The target is a nucleotidyltransferase from Ignavibacteriales.

Target sequence: MKKELEYSIKKFEAACLRLTEGVNSVKDDLDKDGVIQRFEFTFELLWKTVKLYLEERGILCKSPKDCLQQAFKYGMISDEQVYLNMLNDRNRTSHLYDQSTSEEIYTNIKSNYVEAISYLLVKIKTD

Starting nanobody (VHH), numbered sequentially along the chain: QVQLVESGGGSVQAGGSLRLSCAASGNAKDILMMGWFRQGPGKEREGVASIRIFSGLTYYTDSVKGRFTISQDNAKNTIYLQMNSLKPEDTAMYFCAGTSSFRARNLDPEDYDYWGRGTQVTVSS

Here is the predicted structure of the unmutated complex.
């Protein structure tokens, strides 16, 4: 394993822990905004770590979407759609002018995305 | 071919404690969430507690918060339900359940794919 990938995994894992802590600590709407911000950061580390992981295996990908699709084809993930939904919601965070959209994204993070992110981290670390 | 096997049920006086165990075997690597459900006589099956296997997030129905604790031992593919301060209304058949869906609702029995046979818990006054 190259040092670049090892470092990326450590950052990704740290971000996952902070995201999970955030979800467990939510008291109000400001906390939910903090969880969404941690999700944005964690997702950036997710796809960049996937990119490095696939690169060591001879697979090149150039964008978040491409890297998630290649990860599915390679067998790293079994539910491609949950990760594509994650990308879509990450992109929607750039234009959060609507409280209902913010609440929807927070709910998806809490209900689905934290587990999907944690699953992928474990797969990368144990493969 | 996931198999779920509950143990630890029994009879106890009100105020007592029991610890349920559920061991998963077969193709359990794909299980993303496990939980405990219960069904009293003539009642619908209701969610009690669940745990997301990879993140460790836990969820509880309101009537058991502070009394019941769900936990996991991933090395053994096993979850536990520590039940303290038991009340007669906790009397039910307790079922272990699992799902391989990231989108499953935490305490909704309709979203769980795999089910154990159940273990009886009886709390006498």
């Amino acid at each position: 394993m190259k040092k670049e990938l090892e470092y990326s995994i450590k950052k990704f894992e740290a971000a996952c822990l902070r995201l999970t802590e955030g979800v467990n600590s939510v008291k109000d709407d400001l906390d939910k905004d903090g969880v969404i911000q941690r999700f944005e950061f964690t997702f950036e580390l997710l796809w960049k770590t996937v990119k490095l992981y696939l690169e060591e295996r001879g697979i090149l990908c150039k964008s978040p979407k491409d890297c998630l699709q290649q990860a599915f084809k390679y067998g790293m993930i079994s539910d491609e759609q949950v990760y594509l939904n994650m990308l879509n919601d990450r992109n929607r965070t750039s234009h959060l002018y609507d409280q209902s959209t913010s609440e929807e994204i927070y709910t998806n993070i809490k209900s689905n995305y934290v587990e999907a992110i944690s699953y992928l981290l474990v797969k990368i670390k144990t493969d | 071919q996931v198999q779920l096997v509950e143990s630890g049920g029994g009879s106890v006086q009100a105020g007592g404690s029991l610890r349920l165990s559920c061991a998963a075997s077969g193709n359990a690597k794909d299980i993303l969430m496990m939980g405990w459900f219960r069904q009293g006589p003539g009642k619908e099956r209701e969610g009690v507690a669940s745990i997301r296997i990879f993140s460790g997030l836990t969820y509880y129905t309101d009537s058991v918060k502070g009394r019941f604790t769900i936990s996991q031992d991933n090395a053994k593919n096993t979850i536990y339900l520590q039940m303290n301060s038991l009340k007669p209304e906790d009397t039910a058949m307790y079922f272990c359940a699992g799902t391989s869906s990231f989108r499953a609702r935490n305490l909704d029995p309709e979203d769980y794919d795999y089910w154990g046979r159940g273990t009886q818990v009886t709390v006498s006054s």

All structures and binding outcomes described here are computational predictions rather than measurements.

## Design 1: Leu57→Gln

The first swap puts glutamine in place of Leu57, a CDR2 residue of the nanobody that rests against the target's Thr20, Val23 and Val114. In the modelled complex, the variant binds less favorably than its parent, the starting sequence, and is set aside. Gln57 only grazes target Val23, Asn24 and Lys110, and binder Ile53 loses its backbone hydrogen bond to target Glu115. A polar amide probably suits this largely nonpolar patch poorly.

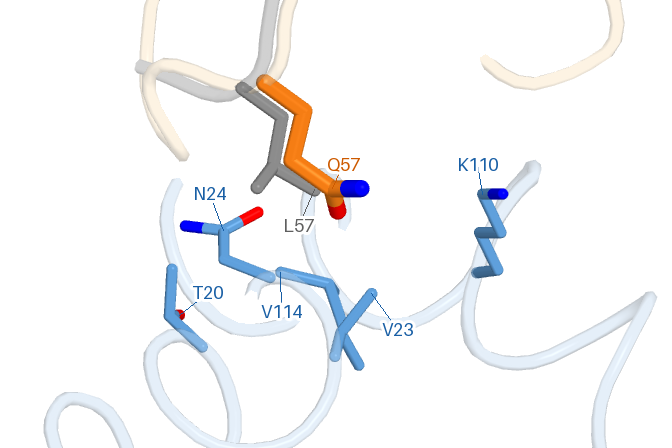
Leu57→Gln, with the old side chain gray, the new one orange, and target Thr20, Val23, Asn24, Lys110 and Val114 blue. These views use one predicted model apiece and draw its polar contacts as dashes; the discussion ignores those that don't recur across predictions.

## Design 2: Asn106→Lys

Asn106, in CDR3, has no persistent contact with the target. Swapping it for lysine seems to diminish predicted affinity. Lys106 finds no lasting partner either, so the contacts do not explain the loss.

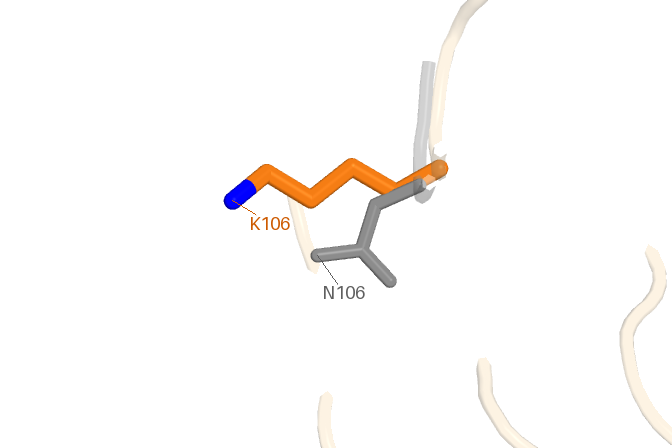
Asn106→Lys, with no target residue near enough to draw.

## Design 3: Phe54→Pro

Proline replaces Phe54 of CDR2, which lies against target Glu115, Ser118, Tyr119 and Val122 and hydrogen-bonds to Glu115 through its backbone. The variant's computed affinity decreases sharply. No reliable binding pose emerges, plausibly because proline lacks both the broad aromatic surface and a backbone NH to donate.

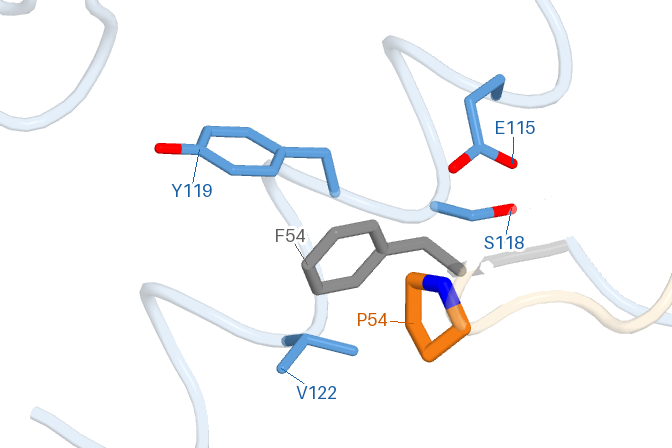
Phe54→Pro laid onto the parent's pose, beside target Glu115, Ser118, Tyr119 and Val122.

## Design 4: Arg52→Asn

Arg52 of CDR2, here changed to asparagine, hydrogen-bonds to the backbone of target Ser111 and leans on Glu115. The variant is modelled to bind far less favorably than the parent sequence. It cannot be placed on the target with confidence, leaving the cause uncertain, though a short polar group may be hard to accommodate here.

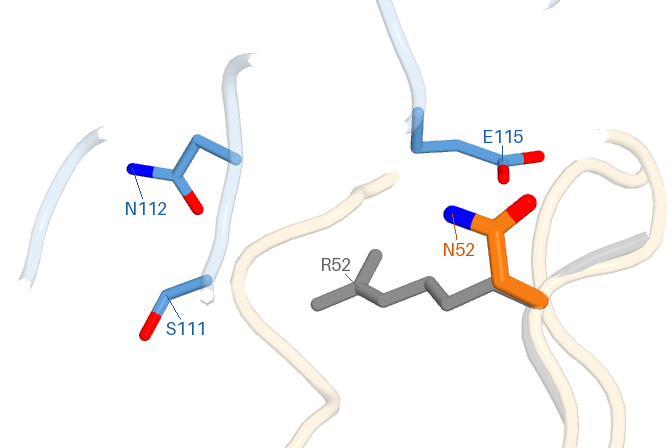
Arg52→Asn laid onto the parent's pose, beside target Ser111, Asn112 and Glu115.

## Design 5: Leu57→Ser

Serine takes the place of the leucine that covers target Thr20, Val23 and Val114. The swap appears to weaken predicted binding. Ser57 merely brushes target Asn24, and is probably too short and polar to replace the hydrophobic packing.

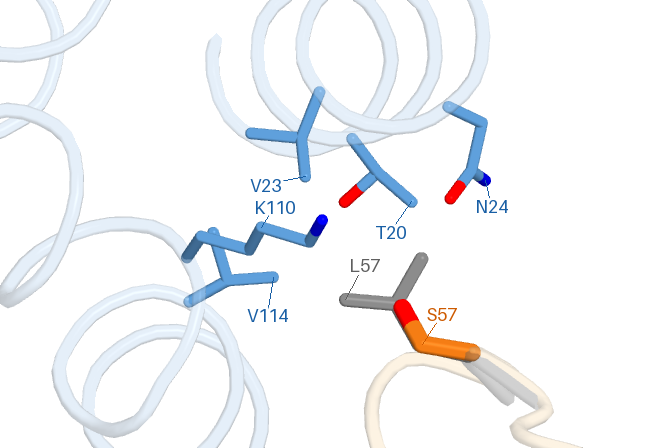
Leu57→Ser near target Thr20, Val23, Asn24, Lys110 and Val114.

## Design 6: Arg52→Ala

Arg52, with its contacts to target Ser111 and Glu115, is now swapped for alanine. Computed affinity increases, and this design becomes the parent sequence. Ala52 gives up the Ser111 hydrogen bond but still touches Glu115. Elsewhere, binder Asp30 gains a hydrogen bond to target Tyr119, while binder Leu32 and Tyr59 meet target Glu115 and Lys110, respectively. A very small residue may let the loops settle closer than arginine or asparagine allows.

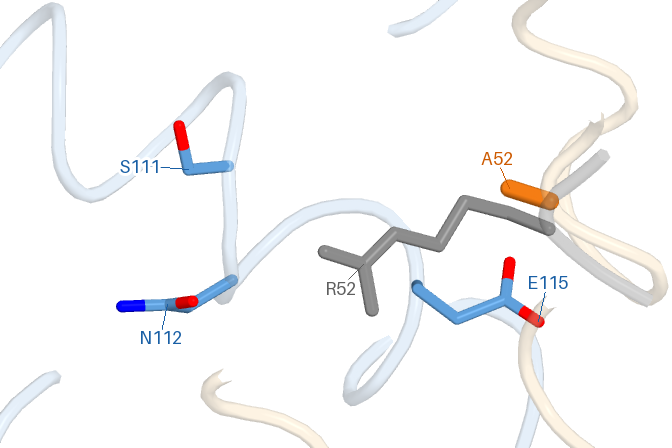
Arg52→Ala beside target Ser111, Asn112 and Glu115.

## Design 7: Leu57→Gly

With Ala52 carried forward, glycine replaces Leu57 opposite target Thr20, Val23 and Val114. In the predicted complex, binding is much less favorable than for the parent sequence. Gly57 makes only a glancing contact with target Asn24, and binder Leu32 parts from target Glu115. Removing the side chain may therefore loosen the interface beyond CDR2.

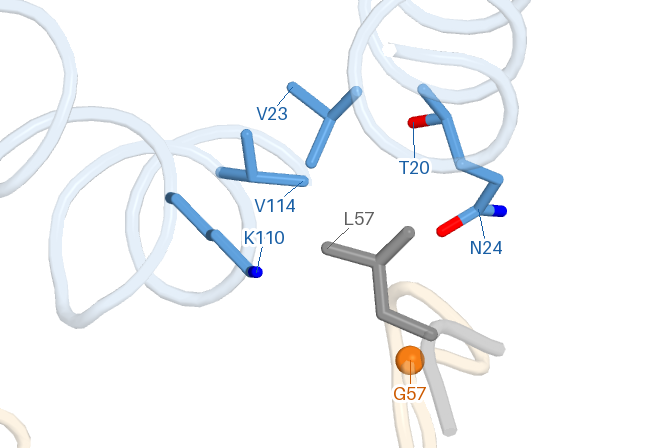
Leu57→Gly near target Thr20, Val23, Asn24, Lys110 and Val114.

## Design 8: Ser55→Thr

Ser55 of CDR2 touches target Val114 and hydrogen-bonds to Glu115 through both backbone and side chain. Swapping it for threonine seems to diminish predicted affinity greatly. The variant has no dependable pose. Since threonine retains a hydroxyl, its extra methyl is the likely cause, perhaps crowding the site or turning the hydroxyl away.

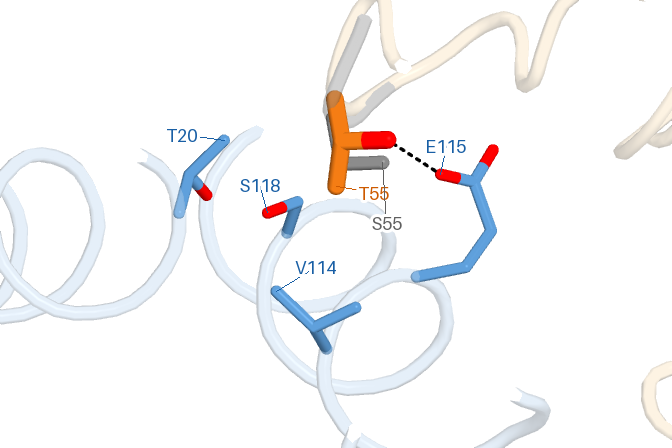
Ser55→Thr among target Thr20, Val114, Glu115 and Ser118.

## Design 9: Leu57→Ser

Serine again replaces the leucine lying on target Thr20, Val23 and Val114, this time alongside binder Ala52. Computed affinity falls steeply. Ser57 only skims target Thr20, Asn24 and Val114, and binder Leu32 loses contact with target Glu115. Ala52 apparently does not relieve the need for nonpolar bulk here.

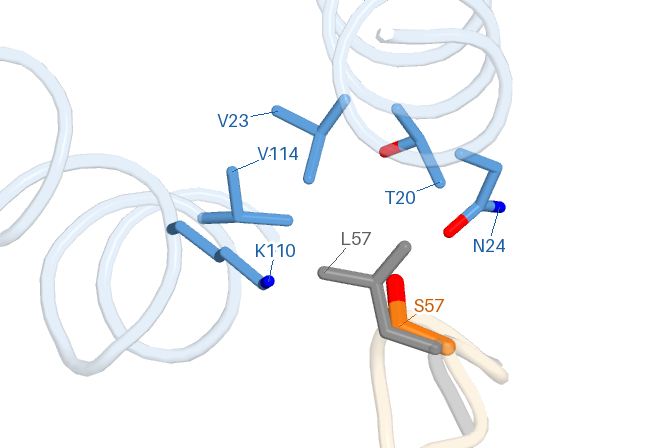
Leu57→Ser with target Thr20, Val23, Asn24, Lys110 and Val114.

## Design 10: Leu32→Val

Leu32 of CDR1, which sits against target Glu115 and Tyr119, is shortened to valine. The variant is modelled to bind far more favorably and becomes the parent sequence, carrying both Val32 and Ala52. Val32 keeps both contacts, and the gains appear in CDR3: Arg103 reaches target Val82, and Asn106 hydrogen-bonds to the backbone and side chain of target Ser111. The more compact residue may allow the nanobody to seat with CDR3 nearer the target.

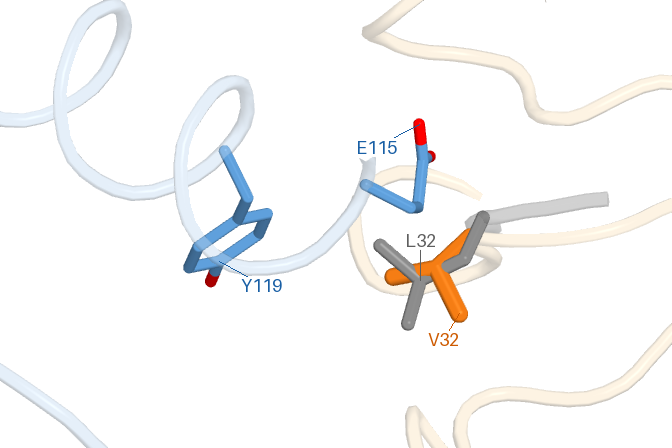
Leu32→Val beside target Glu115 and Tyr119.

## Design 11: Asn106→Lys

Lysine again replaces Asn106, which now rests on target Ser111 and hydrogen-bonds to it. The swap seems to lower predicted affinity. Lys106 keeps the packing and the bond to the Ser111 backbone but not the bond to its side chain, and binder Phe102 and Ala104 lose backbone hydrogen bonds to target Asn112. Because lysine also fared worse before this position engaged the target, it may disturb the loop itself.

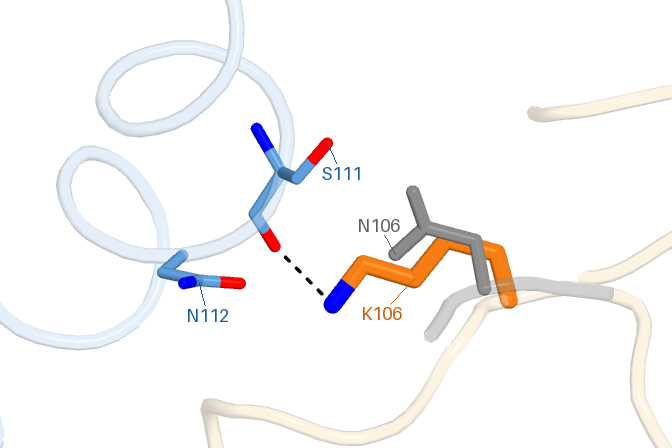
Asn106→Lys beside target Ser111 and Asn112.

## Design 12: Ala52→Gly

Ala52, which touches target Glu115, is reduced to glycine. Computed affinity is roughly maintained, and the parent sequence keeps alanine. Gly52 scarcely reaches Glu115, and binder Val32 loses its contact with that residue while Ser55 gains packing against it. These shifts may offset each other, suggesting that smallness matters more here than the methyl group.

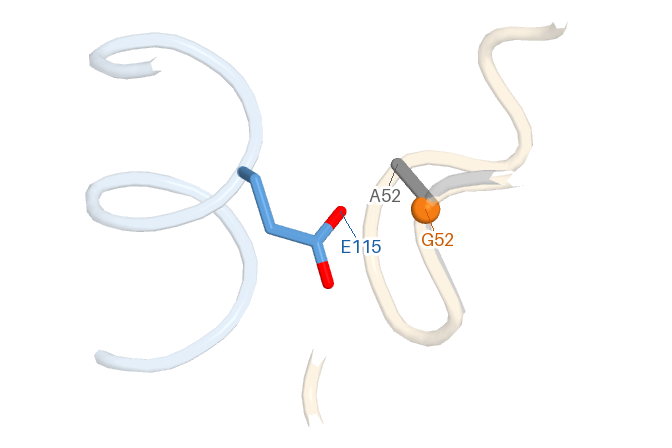
Ala52→Gly beside target Glu115.

## Design 13: Glu110→Gly

Glycine replaces the binder's Glu110, a CDR3 residue without sustained target contact. In the modelled complex, the variant binds less favorably than the parent sequence. Gly110 likewise has no stable partner, yet binder Arg103 leaves target Val82 and binder Asn106 loses its hydrogen bonds to target Ser111. The effect is probably indirect, with glycine making CDR3 more flexible.

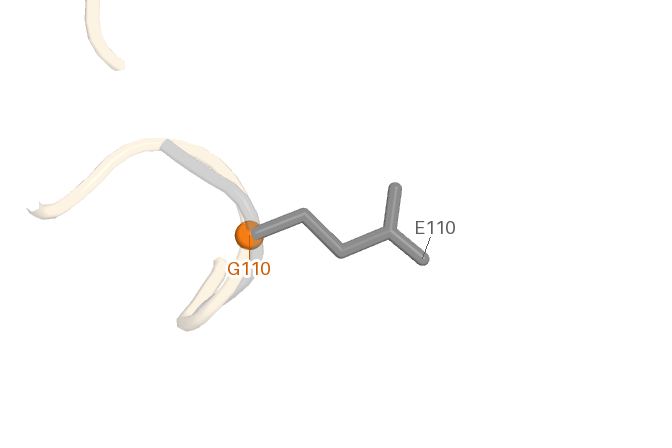
Glu110→Gly, with no target residue near enough to draw.

## Design 14: Phe54→Gly

Phe54, which spans target Glu115, Ser118, Tyr119 and Val122, is swapped for glycine. This appears to reduce predicted affinity severely. As with proline, no convincing pose is found. Glycine retains a backbone NH, so the two results together point to the missing ring, although either residue could also alter the loop's shape.

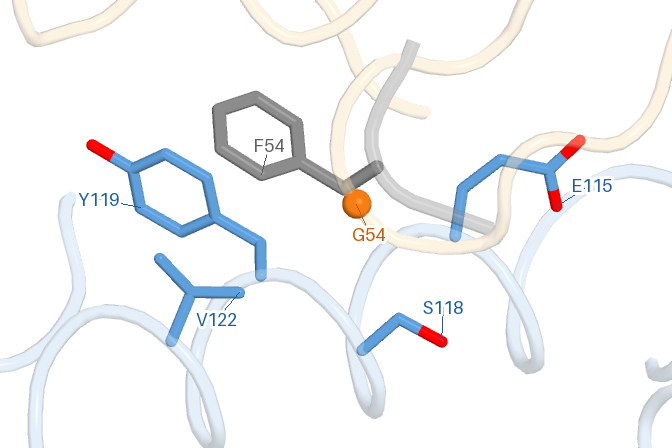
Phe54→Gly laid onto the parent's pose, beside target Glu115, Ser118, Tyr119 and Val122.

## Design 15: Leu57→Ala

Alanine replaces Leu57 over target Thr20, Val23 and Val114. The variant's computed affinity drops markedly. Ala57 holds no lasting contact, and CDR3 loses the packing of Arg103 on target Val82, the backbone hydrogen bond from Ala104 to target Asn112, and the bond from Asn106 to the backbone of target Ser111. Nonpolar character alone seems insufficient without leucine's reach.

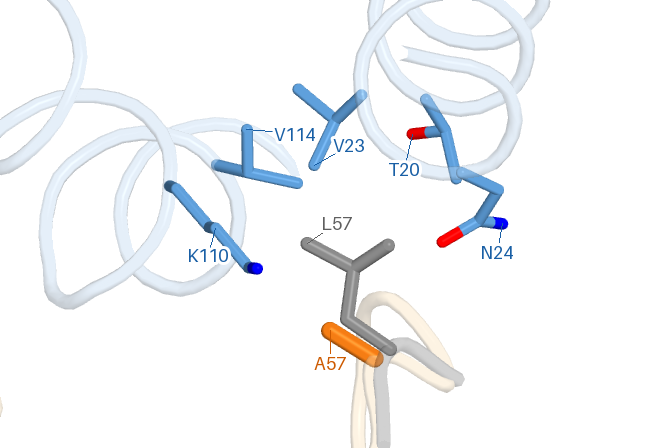
Leu57→Ala near target Thr20, Val23, Asn24, Lys110 and Val114.

## What the predictions favor

Design 10, combining Arg52→Ala and Leu32→Val, is the best overall and is predicted to bind far more favorably than the starting nanobody.

Final sequence: QVQLVESGGGSVQAGGSLRLSCAASGNAKDIVMMGWFRQGPGKEREGVASIAIFSGLTYYTDSVKGRFTISQDNAKNTIYLQMNSLKPEDTAMYFCAGTSSFRARNLDPEDYDYWGRGTQVTVSS

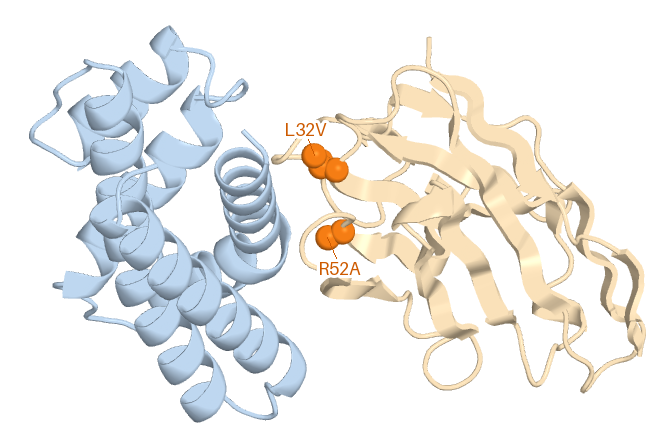
The final complex, with the target pale blue, the binder pale orange, and the changed side chains, Val32 and Ala52, as orange spheres.

The predictions favor a binder organized around the target's helical Glu115, which accepts hydrogen bonds from the backbones of binder Ile53, Phe54 and Ser55 and from the Ser55 hydroxyl. Large hydrophobic side chains flank this center: Phe54 lies against target Tyr119 and Val122, and Leu57 against target Thr20, Val23 and Val114. In CDR3, Asn106 hydrogen-bonds to target Ser111. Binder Phe102 covers target Val82, Glu115, Ala116 and Tyr119, and binder Arg103 forms a salt bridge with target Asp79, though neither position is tested by a swap.

Elsewhere beside Glu115, the models prefer compact binder residues: valine at 32, and alanine or glycine at 52. They disfavor asparagine at 52, proline or glycine at 54, threonine at 55, small or polar residues at 57, and lysine at 106. Glycine at binder position 110 is also disfavored, even though that residue makes no steady contact with the target.